# An antibody Fv against a truncated hemoglobin

The starting design is an antibody Fv that reaches with its heavy-chain CDR3 loop into a hydrophobic pocket of the group 1 truncated hemoglobin from a Myxococcales bacterium. Every complex described here is modeled, and every binding outcome is a prediction rather than a measurement.

Target: MSQTIYDKYGFDAISTIVHDFYGRVLKCDVTAPYFKGYNMERIIKHQTEFLCMLLGGPAKYKGRELEMAHRNLAISEEAFDEVADLLDETLEDHGLTDDEREAVIGAVGATRGVIVRET

Starting design: VH: QVQLVQSGAEVKKPGASVKVSCKASGYSPGIPMISWVRQAPGQGIEWMGWIIEIVGTTNYAQKVQGRVTMTTDRSTSTAYMDLRSLRSDDTAVYYCARESLVLLFPASGYPGDYVWGQGTTVTVSS VL: DVVMTQSPLSLPVTLGQPASISCRSSQSLLDDYGINQLNWFQQRPGQSPRRLIYKASNRASGVPDRFSGSGSGTDFTLKISRVEAEDVGFYYCMQDLVVPYTFGGGTKVEIK

Binder residues carry H: or L: for the heavy or light chain, and target residues have no prefix. Numbering runs sequentially along each chain.

At the tip of CDR-H3, H:L104, H:F105 and H:P106 sit among F21, Y34, F35, F80 and V83. CDR-H1 lies along the helix bearing A107 and V114, and CDR-H2 covers M53 and L54. The light chain meets a polar rim that includes K45, E49, K62 and R64. Each variant is built on, and compared with, the best design so far, called the incumbent.

## The helical face and charged rim

The first variant, H:I31Y, is predicted to destabilize the complex. The isoleucine fits against F50, A107 and T111, whereas the tyrosine variant cannot be placed reliably. The ring may be too large for this niche, but that is an inference.

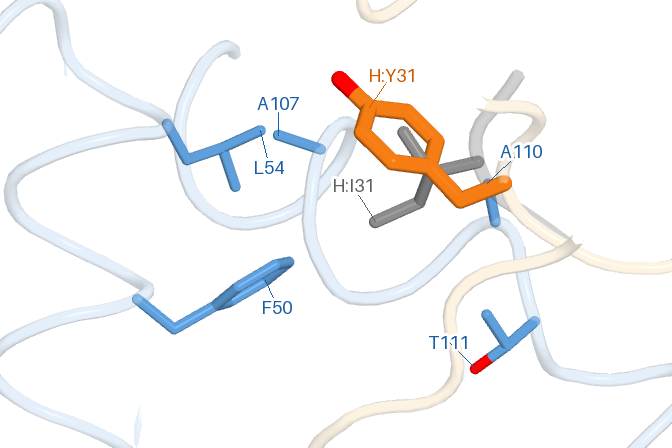
H:I31Y near F50, A107 and T111, with the old side chain gray, the new one orange and target residues blue. These views use one predicted model apiece and draw its polar contacts as dashes; the text goes by what most predictions agree on, which may be fewer bonds.

With H:E99L, the prediction is a less stable complex. The glutamate forms a salt bridge with R64, which leucine cannot do. Losing it is a plausible cause, although the model offers no trustworthy pose to check.

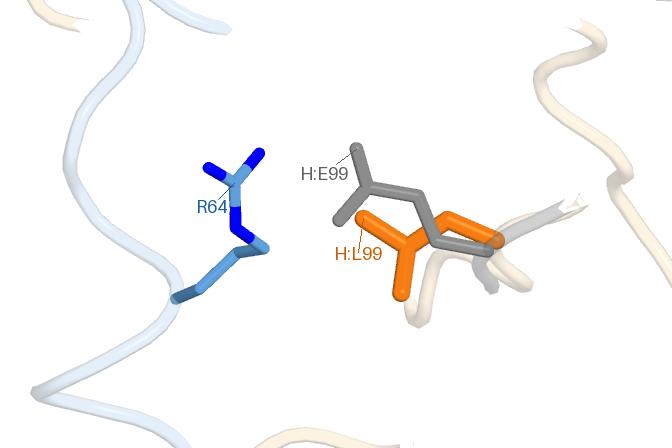
H:E99L beside R64, with the variant laid onto the earlier design's pose.

Swapping in L:Q37Y leaves predicted stability essentially unchanged. Tyrosine leans on K62 as glutamine does. L:Y101 also gains contact with K62, while backbone hydrogen bonds from H:V102 to Y61 and from L:D96 to K62 disappear. The starting design remains the incumbent.

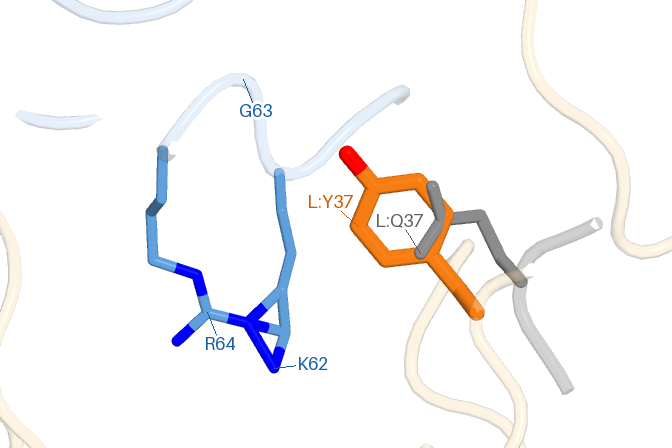
L:Q37Y with K62, G63 and R64.

## The pocket and its mouth

Together, H:P29I, H:P106L and L:K55R are predicted to destabilize the complex. In the incumbent, H:P29 rests on V114, H:P106 nestles against F35, Y38 and I43, and L:K55 only grazes R64 and E65. Removing both prolines could loosen their loops, but the variant's pose is uncertain and no single swap can be blamed.

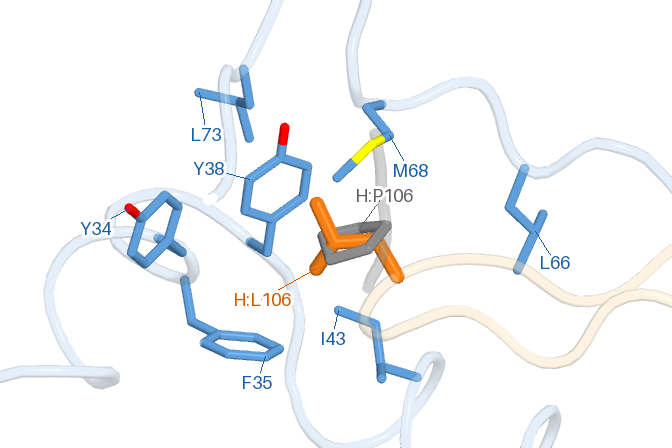
H:P106L among Y34, F35, Y38 and I43.

H:F105W is predicted to stabilize the complex greatly. Tryptophan keeps the phenylalanine's contacts with Y34, F35, I75, F80, V83 and I115, and also reaches A79. Next door, H:L103 gains V108 and H:L104 gains L87. The larger indole probably fills the pocket more completely, outweighing the loss of the H:V55 contact with A103 and the backbone hydrogen bonds to Y61 and K62. This variant becomes the incumbent.

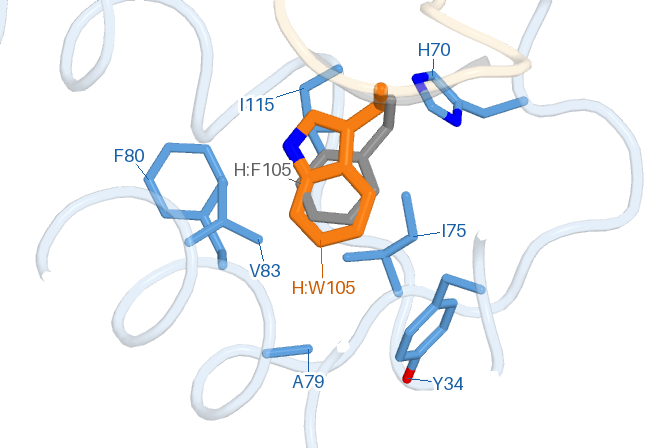
H:F105W surrounded by Y34, I75, A79, F80, V83 and I115.

Combining H:P29Y, H:A107E and L:L97I destabilizes the modeled complex. The tyrosine keeps V114 but gives up the proline's contact with G113, and the isoleucine draws away from K62. The glutamate, like the alanine it replaces, only brushes L73. CDR-H2 gains M53 and A110, but H:V102 loses T111 and H:P106 loses I43. The cost cannot be assigned to one swap, and none is kept.

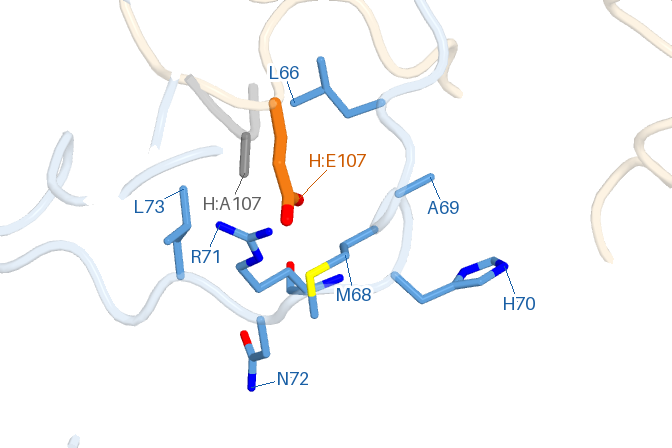
H:A107E near L66, H70, R71 and L73.

## CDR-H1 and the light-chain edge

For H:G30R with L:D32K and L:Y101R, the predicted destabilization is large. In the incumbent, H:G30 makes a backbone-to-backbone hydrogen bond with A110, L:D32 lies near the like-charged E49, and L:Y101 skims R64. Lysine ought to suit E49, but the arginines might crowd the helix at A110 and repel R64. With no dependable pose, these remain guesses.

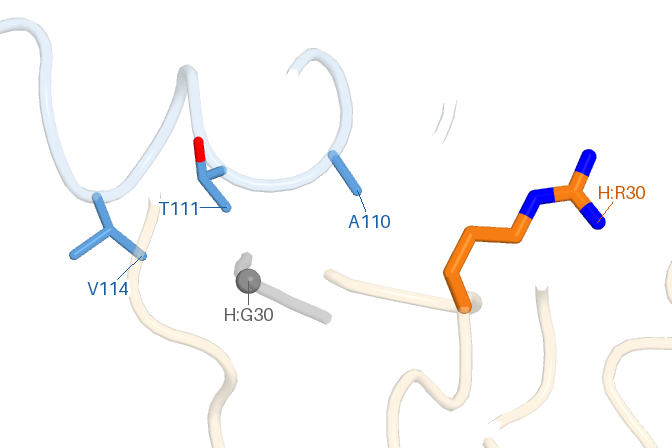
H:G30R beside A110, T111 and V114, with the variant laid onto the earlier design's pose.

The pair L:I35Y and L:Y101F is predicted to stabilize the complex. Where L:I35 hardly reaches E65 and E67, the tyrosine lies against L66 and hydrogen-bonds to its backbone. L:F101 has no persistent contact in place of the faint one with R64, and H:I54 picks up G106. The new tyrosine looks the likelier contributor, though neither swap is tested alone. Both join H:W105 in the incumbent.

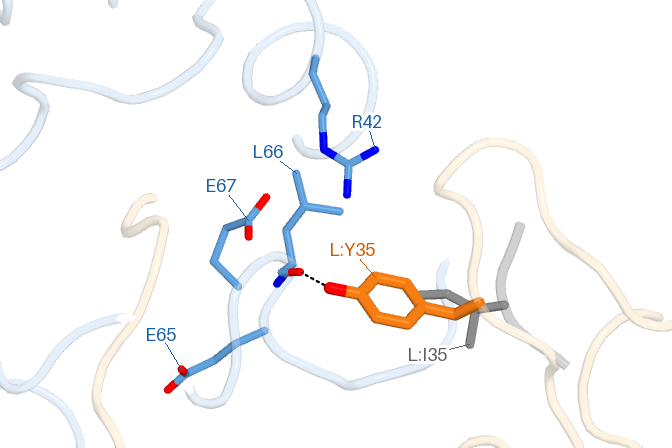
L:I35Y with R42, E65, L66 and E67.

## Along the CDR-H3 loop

Making H:L103F alongside the reversion H:W105F is expected to destabilize the complex. H:F103 adds L51 to the leucine's F50 and V108, but H:F105 lets go of Y34 and A79, and L:Y35 loses its hydrogen bond to L66. Given the earlier single swap at H:105, a less completely filled pocket is the likely explanation.

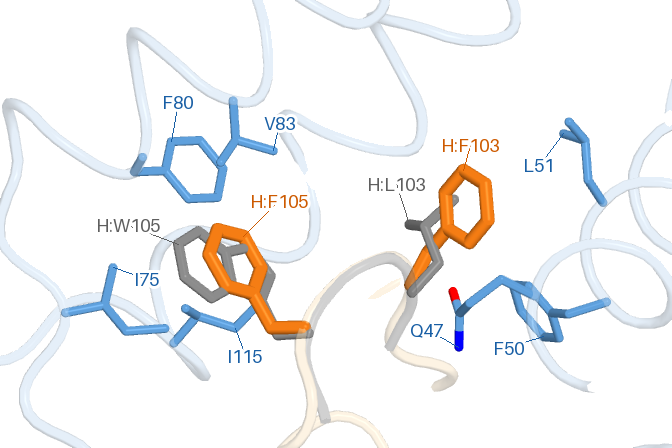
H:W105F and H:L103F with F50, L51, I75, F80 and V83.

A variant carrying H:G30S, H:P106H and H:S108A strongly destabilizes the predicted complex. H:S30 preserves the backbone bond to A110. Histidine keeps the proline's F35 and Y38 and adds Y34, I43, H70 and L73, trading a hydrogen bond with the E67 backbone for one with the Y34 backbone. At H:108, the serine's bonds to E65 give way to contact with F50 and a backbone bond to Q47.

The pose shifts, and H:V102, H:L103 and H:L104 lose I115, V108 and F21, respectively. The new contacts apparently do not repay the reseating of the loop, so the incumbent stands.

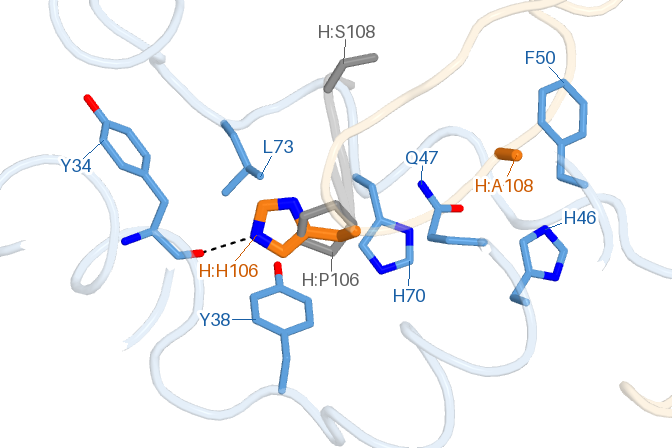
H:P106H and H:S108A with Y34, Y38, Q47, F50 and H70.

## Around the pocket's perimeter

H:V55F, H:A107D and L:L97F together are predicted to stabilize the complex. H:V55 touches only L54, whereas phenylalanine spreads over a hydrophobic patch of L54, L55, A103, V104 and A107. Nearby, H:T57 settles against T4, L55 and G56. H:D107 replaces the alanine's glancing contacts with a hydrogen bond to Y38 and contact with R71, whose charge should suit an acid. L:F97 meets Y61, where leucine merely grazes A59.

Contacts with G106 and V108 are lost, as is the close approach of L:D32 to E49. Each swap makes chemical sense, but their shares cannot be separated. All three enter the incumbent.

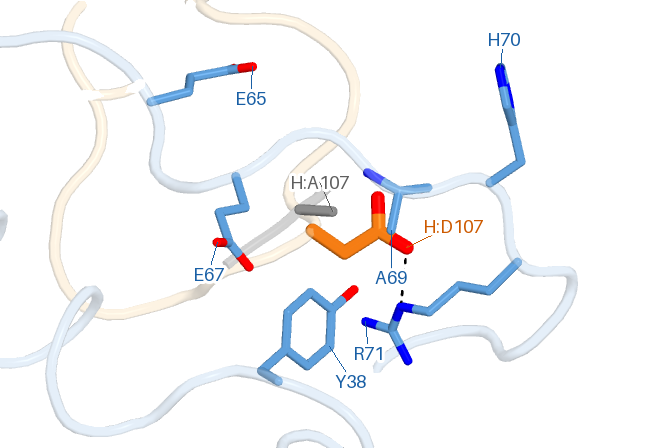
H:A107D near Y38, E65, E67 and R71.

On this background, L:Q37Y neither stabilizes nor destabilizes the modeled complex appreciably. The glutamine now has no steady partner, and tyrosine reaches K62. L:K55 gains a salt bridge with E65, but H:E99 loses the one it now makes with K62, and L:F97 leaves Y61. The changes seem to cancel, and the swap is not kept.

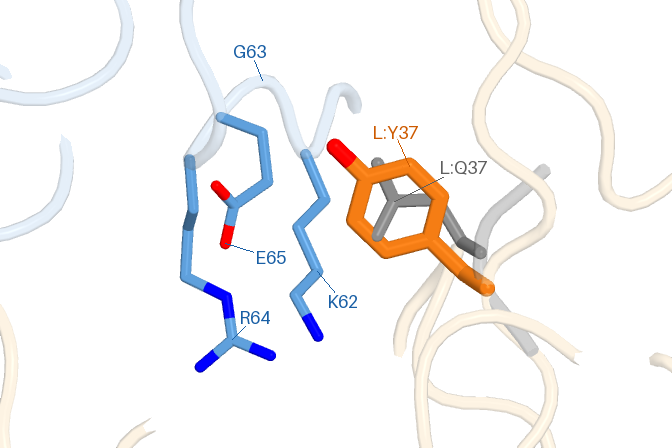
L:Q37Y with K62, R64 and E65.

## The F50 and L54 wall and its surroundings

Alone, H:L103F has little effect on predicted stability. The ring retains the leucine's contacts with F50 and L54 and adds V108, while L:D96 no longer nestles against K62. This wall appears to accept either hydrophobic side chain, and leucine stays.

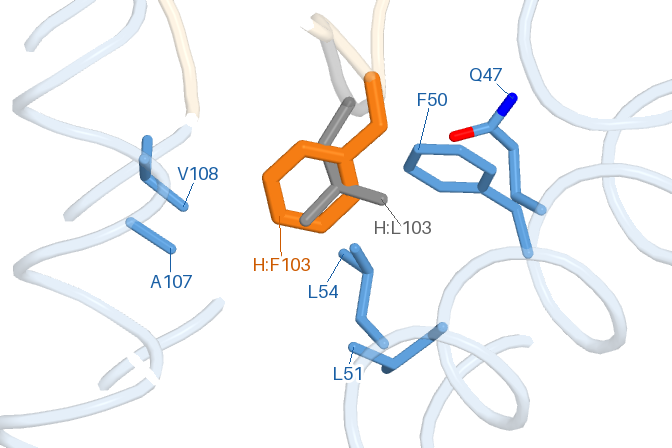
H:L103F with F50, L54 and V108.

When H:L103F comes with H:N59Y and H:Y110K, the variant is predicted to destabilize the complex. H:F103 adds A107 and V108 to F50 and L54. H:Y59 loses the asparagine's slight contact with A59, and H:K110 skims V114 without the tyrosine's brush with E65. Elsewhere, H:T57 loses L55, H:L104 loses V83, and L:D32 again approaches E49. Since H:L103F alone is neutral, the cost probably comes from the other swaps or from the combination.

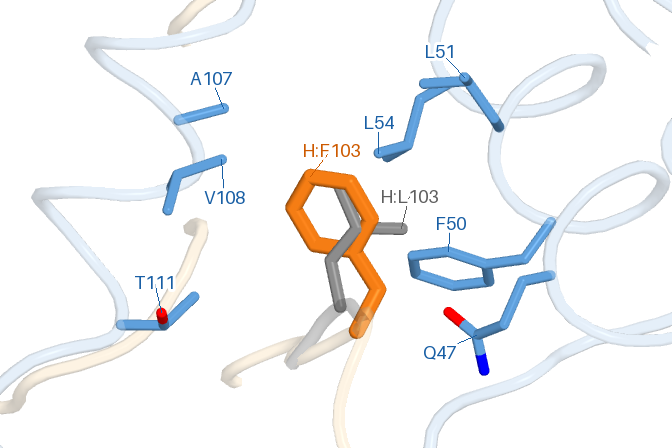
H:L103F with F50, L54, A107, V108 and T111.

## The whole interface

The best design carries H:V55F, H:F105W, H:A107D, L:I35Y, L:L97F and L:Y101F. Its interface is modeled with confidence, and the complex is predicted to be far more stable than the starting one.

Final design: VH: QVQLVQSGAEVKKPGASVKVSCKASGYSPGIPMISWVRQAPGQGIEWMGWIIEIFGTTNYAQKVQGRVTMTTDRSTSTAYMDLRSLRSDDTAVYYCARESLVLLWPDSGYPGDYVWGQGTTVTVSS VL: DVVMTQSPLSLPVTLGQPASISCRSSQSLLDDYGYNQLNWFQQRPGQSPRRLIYKASNRASGVPDRFSGSGSGTDFTLKISRVEAEDVGFYYCMQDFVVPFTFGGGTKVEIK

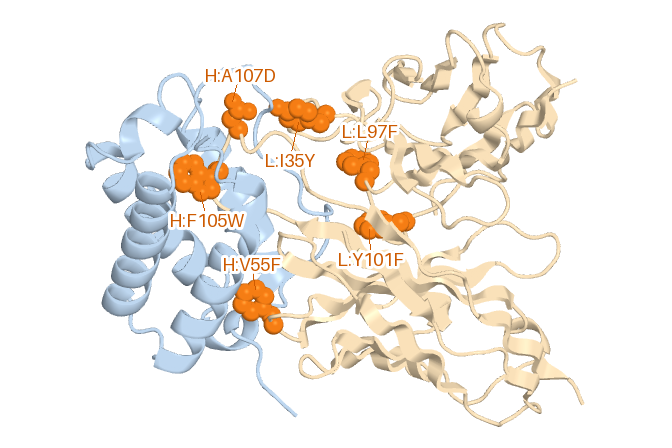
The final complex, with the target pale blue, the binder pale orange and side chains that differ from the start as orange spheres.

The predictions favor, above all, a hydrophobic CDR-H3 tip that fills the pocket. Tryptophan at H:105 is the only gain traced to a single swap. It is flanked by H:L104, whose backbone bonds to Y22 and Q47, and by H:P106 against F35 and Y38. Either leucine or phenylalanine serves at H:103.

Around this core, the evidence comes from grouped swaps. It favors an aromatic at H:55 over the L54 patch, a short hydrogen-bond acceptor at H:107 for Y38, a tyrosine at L:35 that reaches the backbone between L66 and M68, and a ring at L:97 against Y61.

The predictions argue against replacing H:I31 with a bulky tyrosine, or the acid at H:99 with leucine beside K62 and R64. Every variant that alters H:P29, H:G30 or H:P106 also fares worse, though always in company with other swaps, so these loop-shaping residues are safest left alone.